Biochemist: Which surface does this minibinder cover on its target, a CARD domain-containing protein from Percomorphaceae?

The target sequence is MSARVPAAERLLTVRSQFIERVSEPVLNKLLDKLLQQRVINDQEMESVRSKQSRADKARDMIDTVRRKSSEASSLLIAALCEADRCLSTDLNLNEDRLGKMLMEMTQRLKVSCLMNKGW

The starting binder is SSERLRRTLRQDFEELFEAAEDKEELIRLLGHIRNAIEVNGRKYGRLEEAMEIYRELYKEFVSRA

Computed backbone of the complex, before any changes:
């Protein structure tokens, strides 16, 4: 239990490389996921989208998320692993177990609500 | 059905209870489930049903922690 590296610390470690290397299409996928998971709100999403450059968008995103709770950072790591496996592997960002669990729970709930709505 | 939604939510609560390191973390993680209910329940018309189940499970699990 106590050996877990905090996800916010992992994000700080990779911050420079994330900013330099993440593509704008991947940033758009990450924004959608982070909003869906309520990691960011509409104001924070609009802040990222309003930045003039890809690098500034990436900077705003990673800094906003890493300053939040541990699960927020875990969700960004899991989302990156899903959206850009090559980059996440190069950055030594293994899928965070908590982030994966939270994303799967959200999906299961979505399916449960949709399946029951049918009849 | 209500029973399937209840089982899904109970399973999620159990998983978070086992994963959380302390009560404060559990409460934060349970907030994630609440957020997912608000988004998906509103979109698909089951918000009140899901929130009723959530509140029952929240009371049970937080008292266990």
């Amino acid at each position: 239990m106590s050996a877990r590296v905090p996800a916010a610390e992992r994000l700080l470690t990779v911050r420079s490389q994330f900013i330099e290397r993440v593509s704008e299409p991947v940033l758009n996928k990450l924004l959608d996921k982070l909003l869906q998971q309520r990691v960011i709100n509409d104001q924070e999403m609009e802040s990222v989208r309003s930045k003039q450059s890809r690098a500034d968008k990436a900077r705003d995103m990673i800094d906003t998320v890493r300053r939040k709770s541990s699960e927020a950072s875990s969700l960004l790591i899991a989302a990156l692993c899903e959206a850009d496996r090559c980059l996440s592997t190069d950055l030594n960002l293994n899928e965070d177990r908590l982030g994966k669990m939270l994303m799967e729970m959200t999906q299961r709930l979505k399916v449960s609500c949709l399946m029951n709505k049918g009849w | 059905s209500s029973e399937r939604l209840r089982r899904t939510l109970r399973q999620d609560f159990e998983e978070l209870f086992e994963a959380a390191e302390d009560k404060e973390e559990l409460i934060r993680l349970l907030g994630h489930i609440r957020n997912a209910i608000e988004v998906n329940g509103r979109k698909y018309g089951r918000l009140e049903e899901a929130m009723e189940i959530y509140r029952e499970l929240y009371k049970e699990f937080v008292s266990r922690a």

Structural biologist: A mostly helical face. The target's Leu98, Met101, Leu102, Met105 and Leu109 form a nonpolar strip, bordered by Arg4, Arg38, Glu71 and Arg108. All structures and binding changes here come from prediction, with nothing measured at the bench. Each variant alters the template, the best binder so far.

Biochemist: What about p.Ala20Gln/p.Leu29Ile/p.Glu38Asp?

Structural biologist: Loop residue Ala20 has no steady partner. In helix 2, Leu29 rests against target Glu71, Leu98 and Leu102, and Glu38 pairs with target Arg38. The calculation strongly disfavors the variant, finding no reliable placement. Altered branching or a shorter acid could spoil the fit.

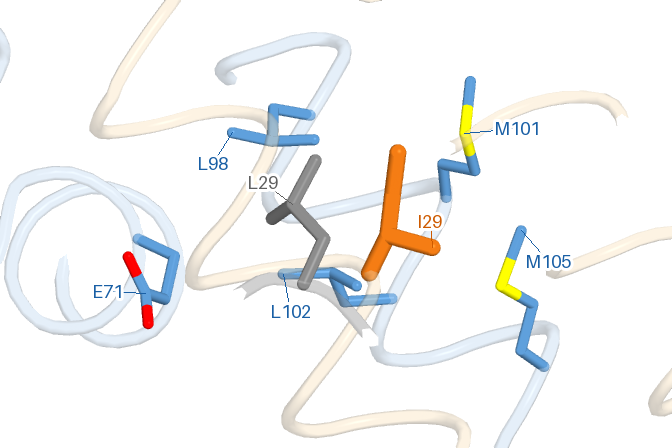
Binder p.Leu29Ile overlaid on the template pose near target Leu98 and Leu102, with old side chains gray, new ones orange and target residues blue. In every panel, a dashed line is a polar contact in that particular model; the text goes by what most predictions agree on, which may be fewer bonds.

Biochemist: And p.Ala20Trp/p.Gly45Gln?

Structural biologist: Ala20 is free, and loop residue Gly45 grazes target Lys117. Predicted binding is about unchanged. Trp20 reaches target Leu98 and Leu102, and Gln45 hydrogen-bonds to Cys113 and Asn116. However, the pose shifts and binder Glu15 loses target Arg108, perhaps offsetting the gains.

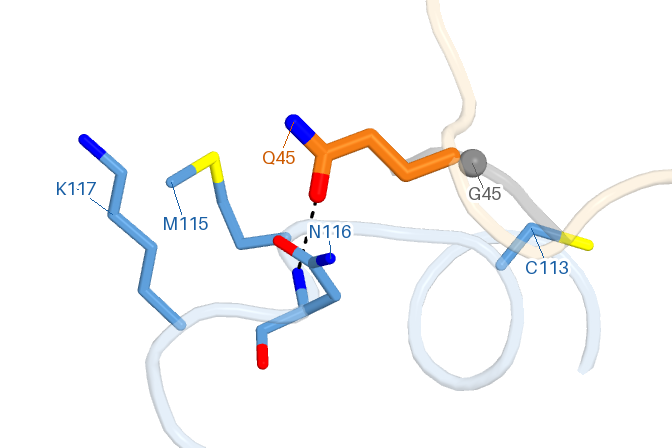
Binder p.Gly45Gln near target Cys113 and Asn116, with the old binder overlaid on the new pose.

Biochemist: How does p.Ala36Val/p.Arg46Gln fare?

Structural biologist: Ala36, in helix 2, touches target Thr106; Arg46, in helix 3, lies against Cys113 and Asn116. The pair is predicted to improve binding and becomes the template. Val36 adds target Gln37, while Gln46 keeps the same partners. Extra packing or less positive charge near target Lys117 might help.

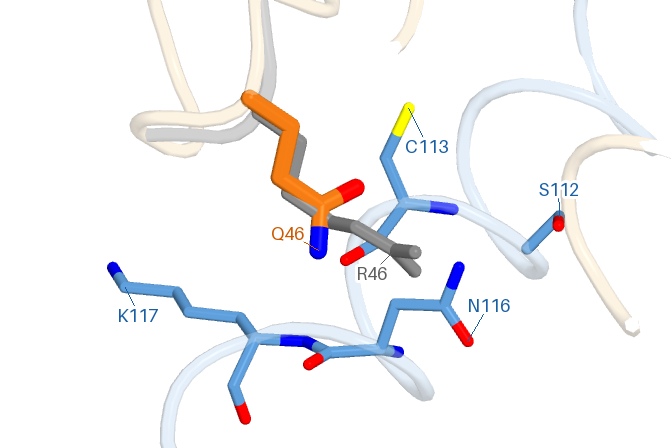
Binder p.Arg46Gln beside target Cys113 and Asn116.

Biochemist: What happens with p.Asp12Met/p.Arg64Leu?

Structural biologist: Asp12, in helix 1, contacts target Met105 and forms a salt bridge with Arg108; Arg64 has no lasting contact. The calculation is essentially indifferent. Met12 keeps target Met105 without the bridge, and Leu64 stays clear, so that bridge looks dispensable.

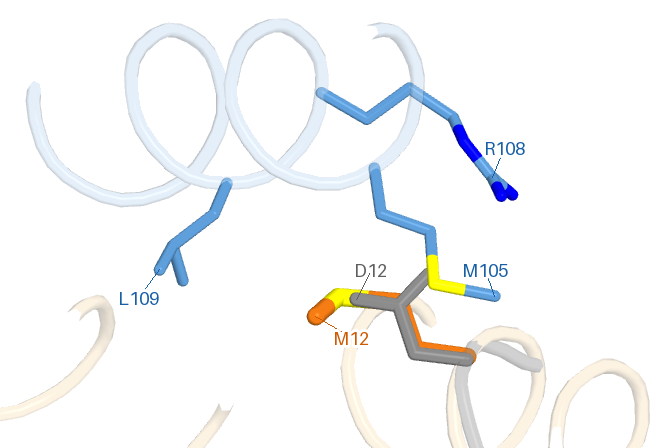
Binder p.Asp12Met with target Met105, Arg108 and Leu109.

Biochemist: And p.His32Met/p.Gln46Glu?

Structural biologist: His32, in helix 2, leans on target Leu102, and Gln46 on Cys113 and Asn116. This is predicted to impair binding severely, and no dependable pose emerges. Losing the ring or charging the amide position could be responsible.

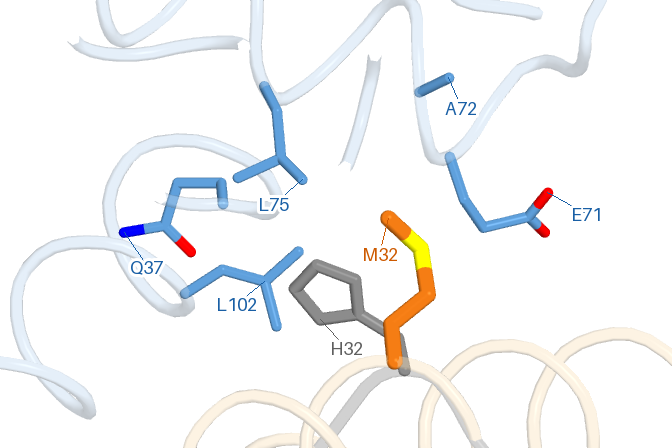
Binder p.His32Met near target Gln37, Leu75 and Leu102.

Biochemist: What of p.Asn40Tyr/p.Glu49Leu?

Structural biologist: Asn40, in helix 2, meets target Leu109, while Glu49, in helix 3, has no steady partner. The prediction hardly moves. Tyr40 hydrogen-bonds to target Gln36 and lies against Lys110 and Cys113; Leu49 brushes Asn116. Binder Ile37 loses target Leu109, possibly cancelling the benefit.

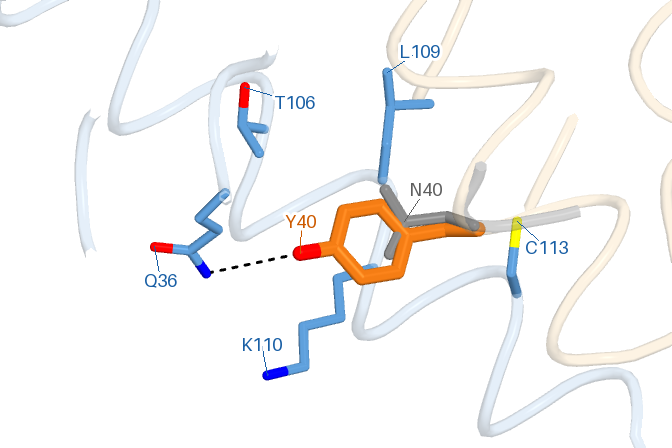
Binder p.Asn40Tyr with target Gln36, Lys110 and Cys113.

Biochemist: How about p.Val36Ala/p.Gln46Tyr?

Structural biologist: Val36 touches target Gln37 and Thr106, and Gln46 touches Cys113 and Asn116. The variant is disfavored by the calculation. Ala36 gives up target Gln37, but Tyr46 adds hydrogen bonds to the backbone of Asn116 and Lys117, so the contacts offer no clear explanation.

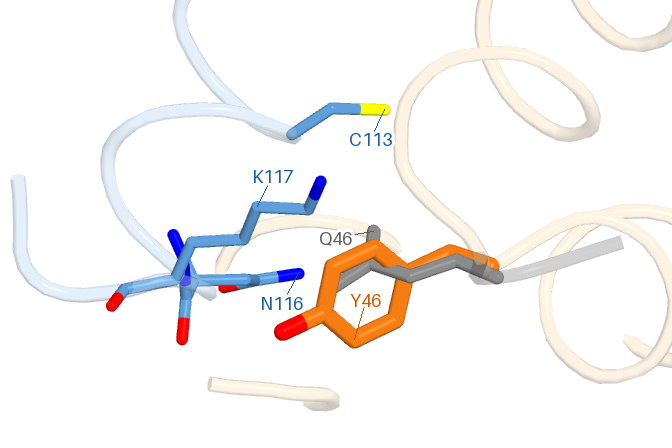
Binder p.Gln46Tyr beside target Cys113, Asn116 and Lys117.

Biochemist: And p.Gln11Glu/p.Glu25Ala?

Structural biologist: Gln11, in helix 1, rests on target Arg108; Glu25, in helix 2, forms a salt bridge with Arg4. Binding is predicted to be greatly impaired. The binder sits differently, with Glu11 unpartnered and Ala25 skimming target Ser69 and Glu71. The lost bridge may have helped fix its orientation.

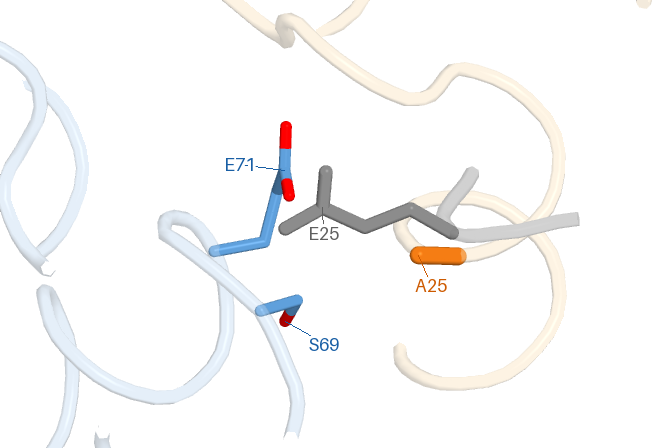
Binder p.Glu25Ala near target Ser69 and Glu71, with the old binder overlaid on the new pose.

Biochemist: What about combining p.Asp12Met/p.Asn40Tyr?

Structural biologist: Asp12 still meets target Met105 and Arg108, and Asn40 meets Leu109. The calculation favors this combination, making it the template. Met12 spans target Met105 and Leu109, while Tyr40 covers Lys110 and Cys113. Neither helped with its earlier companion; together they may cover the nonpolar strip more continuously.

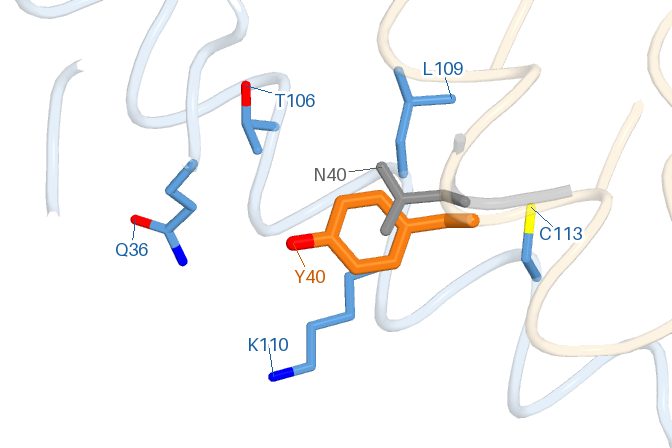
Binder p.Asn40Tyr among target Leu109, Lys110 and Cys113.

Biochemist: And p.Ser1Gly/p.Leu16His?

Structural biologist: The terminal Ser1 barely reaches target Asn116, and Leu16, in helix 1, sits on Met105. The pair is heavily disfavored by the calculation, with no trustworthy pose. A polar imidazole probably suits that greasy surface poorly, though the glycine could contribute.

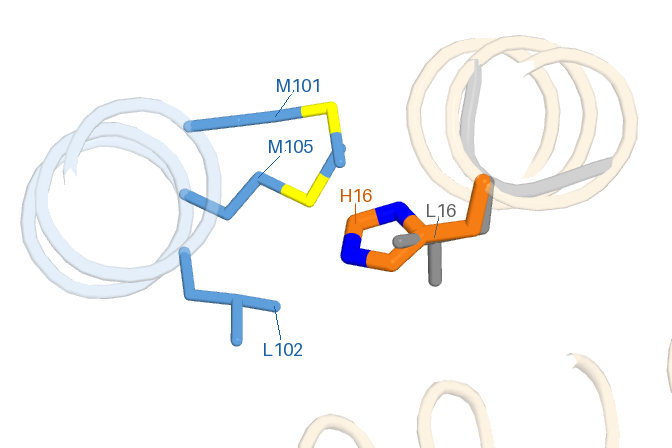
Binder p.Leu16His overlaid on the template pose near target Met101, Leu102 and Met105.

Biochemist: How does p.Met12Tyr/p.Ala19Phe/p.Asn35Trp do?

Structural biologist: Met12 touches target Met105 and Leu109; Ala19, in helix 1, touches Met101; Asn35, in helix 2, touches Arg38. These are predicted to impair binding. Tyr12 hydrogen-bonds to the target backbone, Phe19 spreads to Arg4, Arg97 and Leu98, and Trp35 retains Arg38. Binder Leu29 loses target Leu102, suggesting that the rings disturb neighboring packing.

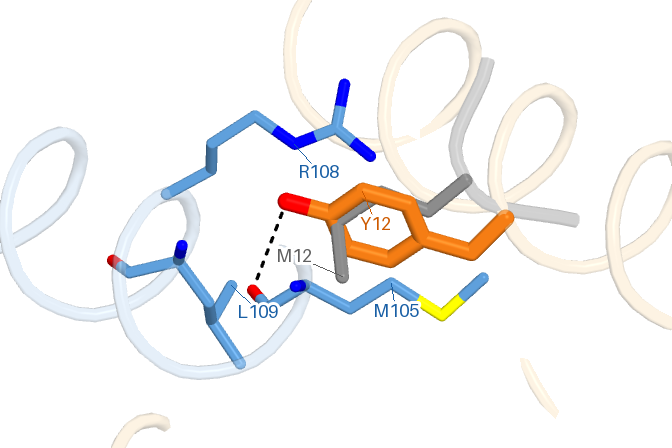
Binder p.Met12Tyr with target Met105, Arg108 and Leu109.

Biochemist: What about p.Thr8Asp/p.Ala19Val?

Structural biologist: Thr8, in helix 1, lies against target Ser112, and Ala19 against Met101. Predicted binding stays much the same. Asp8 adds a hydrogen bond to that serine and Val19 keeps the methionine, so both sites seem to accept modest changes.

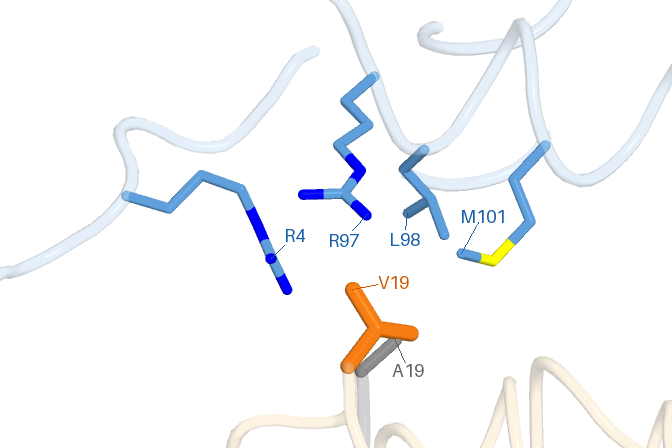
Binder p.Ala19Val near target Leu98 and Met101.

Biochemist: And p.His32Tyr/p.Gln46His/p.Glu49Gln?

Structural biologist: In this template, His32 contacts target Gln37 and Leu102. Gln46 contacts Cys113, Asn116 and Lys117, and both it and Glu49 hydrogen-bond to Asn116. The calculation disfavors the variant. Tyr32 hydrogen-bonds to target Gln37 and Thr106, but His46 and Gln49 move toward Trp119. Giving up target Asn116 may be the cost.

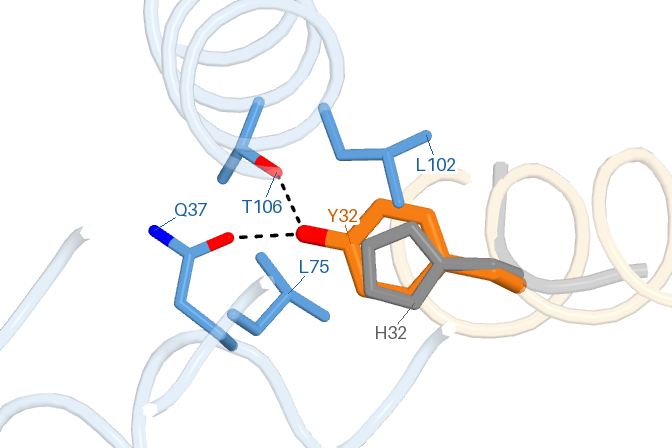
Binder p.His32Tyr among target Gln37, Leu75, Leu102 and Thr106.

Biochemist: What does p.Thr8Asp/p.Ser63Ala do?

Structural biologist: Thr8 rests on target Ser112, while Ser63, in helix 3, has no steady partner. The calculation shows no real preference. Asp8 again hydrogen-bonds to the serine and Ala63 remains uninvolved. That bond may merely replace one with water.

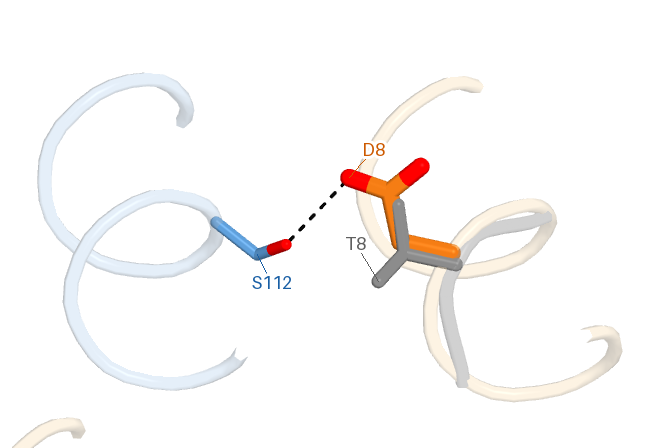
Binder p.Thr8Asp beside target Ser112.

Biochemist: How about p.Val36Gly/p.Val39Asp/p.Glu49Leu?

Structural biologist: Val36 now touches target Thr106 and Leu109; Val39, in helix 2, touches Arg38; Glu49 hydrogen-bonds to Asn116. The trio is predicted to improve binding and becomes the template. Gly36 and Leu49 make only glancing contact, but Asp39 forms a salt bridge with target Arg38, which binder Asn35 and Glu38 also engage. That polar network is a plausible reason, although no substitution is isolated.

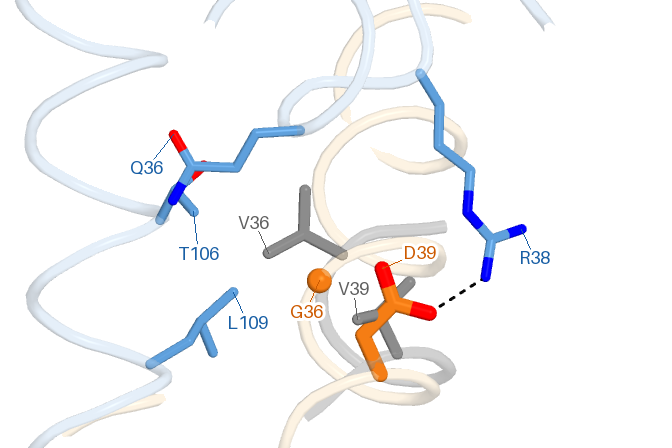
Binder p.Val36Gly/p.Val39Asp with target Arg38, Thr106 and Leu109.

Biochemist: And p.Leu9Lys/p.Tyr40Lys?

Structural biologist: Leu9, in helix 1, grazes target Leu109. Tyr40 hydrogen-bonds to Gln36 and covers Lys110 and Cys113. The calculation strongly disfavors this pair and cannot place it reliably. The lysines would probably bring positive charge against a nonpolar patch and near target Lys110.

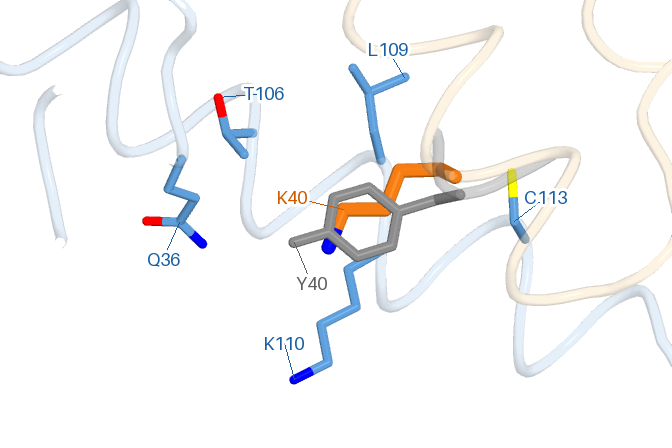
Binder p.Tyr40Lys overlaid on the template pose near target Gln36, Lys110 and Cys113.

Biochemist: What of p.Arg28Tyr/p.Leu29Glu/p.Asn35Glu?

Structural biologist: Arg28, in helix 2, pairs with target Glu71; Leu29 contacts Glu71, Leu98 and Leu102; Asn35 hydrogen-bonds to Arg38. This is predicted to impair binding badly, leaving the pose uncertain. It removes a salt bridge and would put an acid among leucines, beside another acid, either of which could hurt.

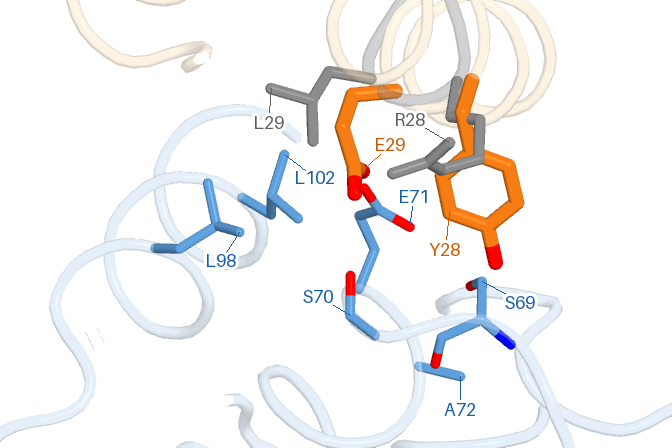
Binder p.Arg28Tyr/p.Leu29Glu overlaid on the template pose near target Glu71, Leu98 and Leu102.

Biochemist: And p.Ser2Thr/p.Glu15Thr/p.Leu16Phe?

Structural biologist: All lie in helix 1. Ser2 skims target Asn116, Glu15 and Leu16 rest on Met105, and Glu15 also pairs with Arg108. The variant is sharply disfavored by the calculation. Thr2 changes little, Thr15 meets target Met101 without the salt bridge, and Phe16 spans Met101, Leu102 and Met105. Binder Leu29 loses target Leu102, so crowding may compound the lost charge pair.

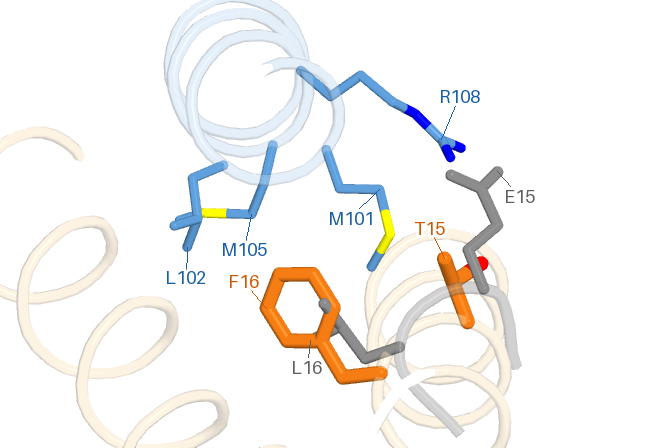
Binder p.Glu15Thr/p.Leu16Phe with target Met101, Leu102, Met105 and Arg108.

Biochemist: What about p.Glu21Lys/p.Ile37Lys?

Structural biologist: Loop residue Glu21 forms a salt bridge with target Arg4, and Ile37, in helix 2, sits on Leu109. A large impairment of binding is predicted, with no credible pose. Likely causes are repulsion from that arginine and a charge replacing nonpolar packing.

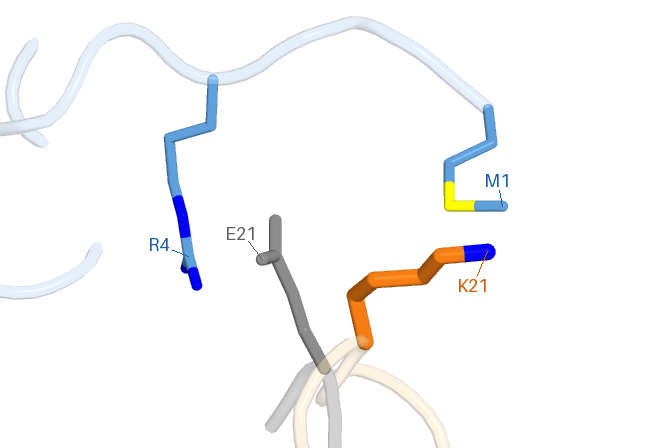
Binder p.Glu21Lys overlaid on the template pose near target Met1 and Arg4.

Biochemist: Which design comes out best overall?

Structural biologist: The one carrying p.Asp12Met/p.Ala36Gly/p.Val39Asp/p.Asn40Tyr/p.Arg46Gln/p.Glu49Leu relative to the start. It is predicted to bind far better, with a confidently modelled interface.

Its sequence is SSERLRRTLRQMFEELFEAAEDKEELIRLLGHIRNGIEDYGRKYGQLELAMEIYRELYKEFVSRA

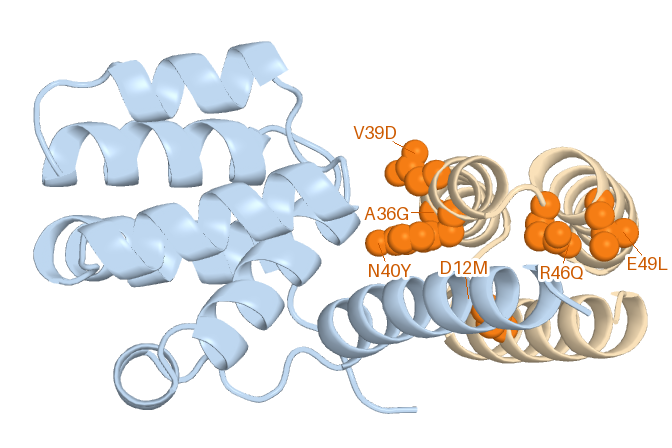
The final complex, with the target pale blue, the binder pale orange and side chains that differ from the start as orange spheres.

Biochemist: So what does this target want from a binder?

Structural biologist: The predictions favor flexible or aliphatic nonpolar side chains over its central strip: binder Met12, Leu16, Leu29 and Ile37, with a small residue at 19 and His32 alongside. Binder Tyr40 covers target Lys110 and Cys113, and a neutral Gln46 meets Asn116.

Around the rim they favor complementary charges: binder Glu21 and Glu25 for target Arg4, Glu15 for Arg108, Glu38 and Asp39 for Arg38, and Arg28 for Glu71.

Since the substitutions came in groups, individual roles remain inferences. Still, the predictions argue against placing charges on the strip, removing those rim pairs, or crowding helix 1 with aromatic rings, even when the rings add contacts.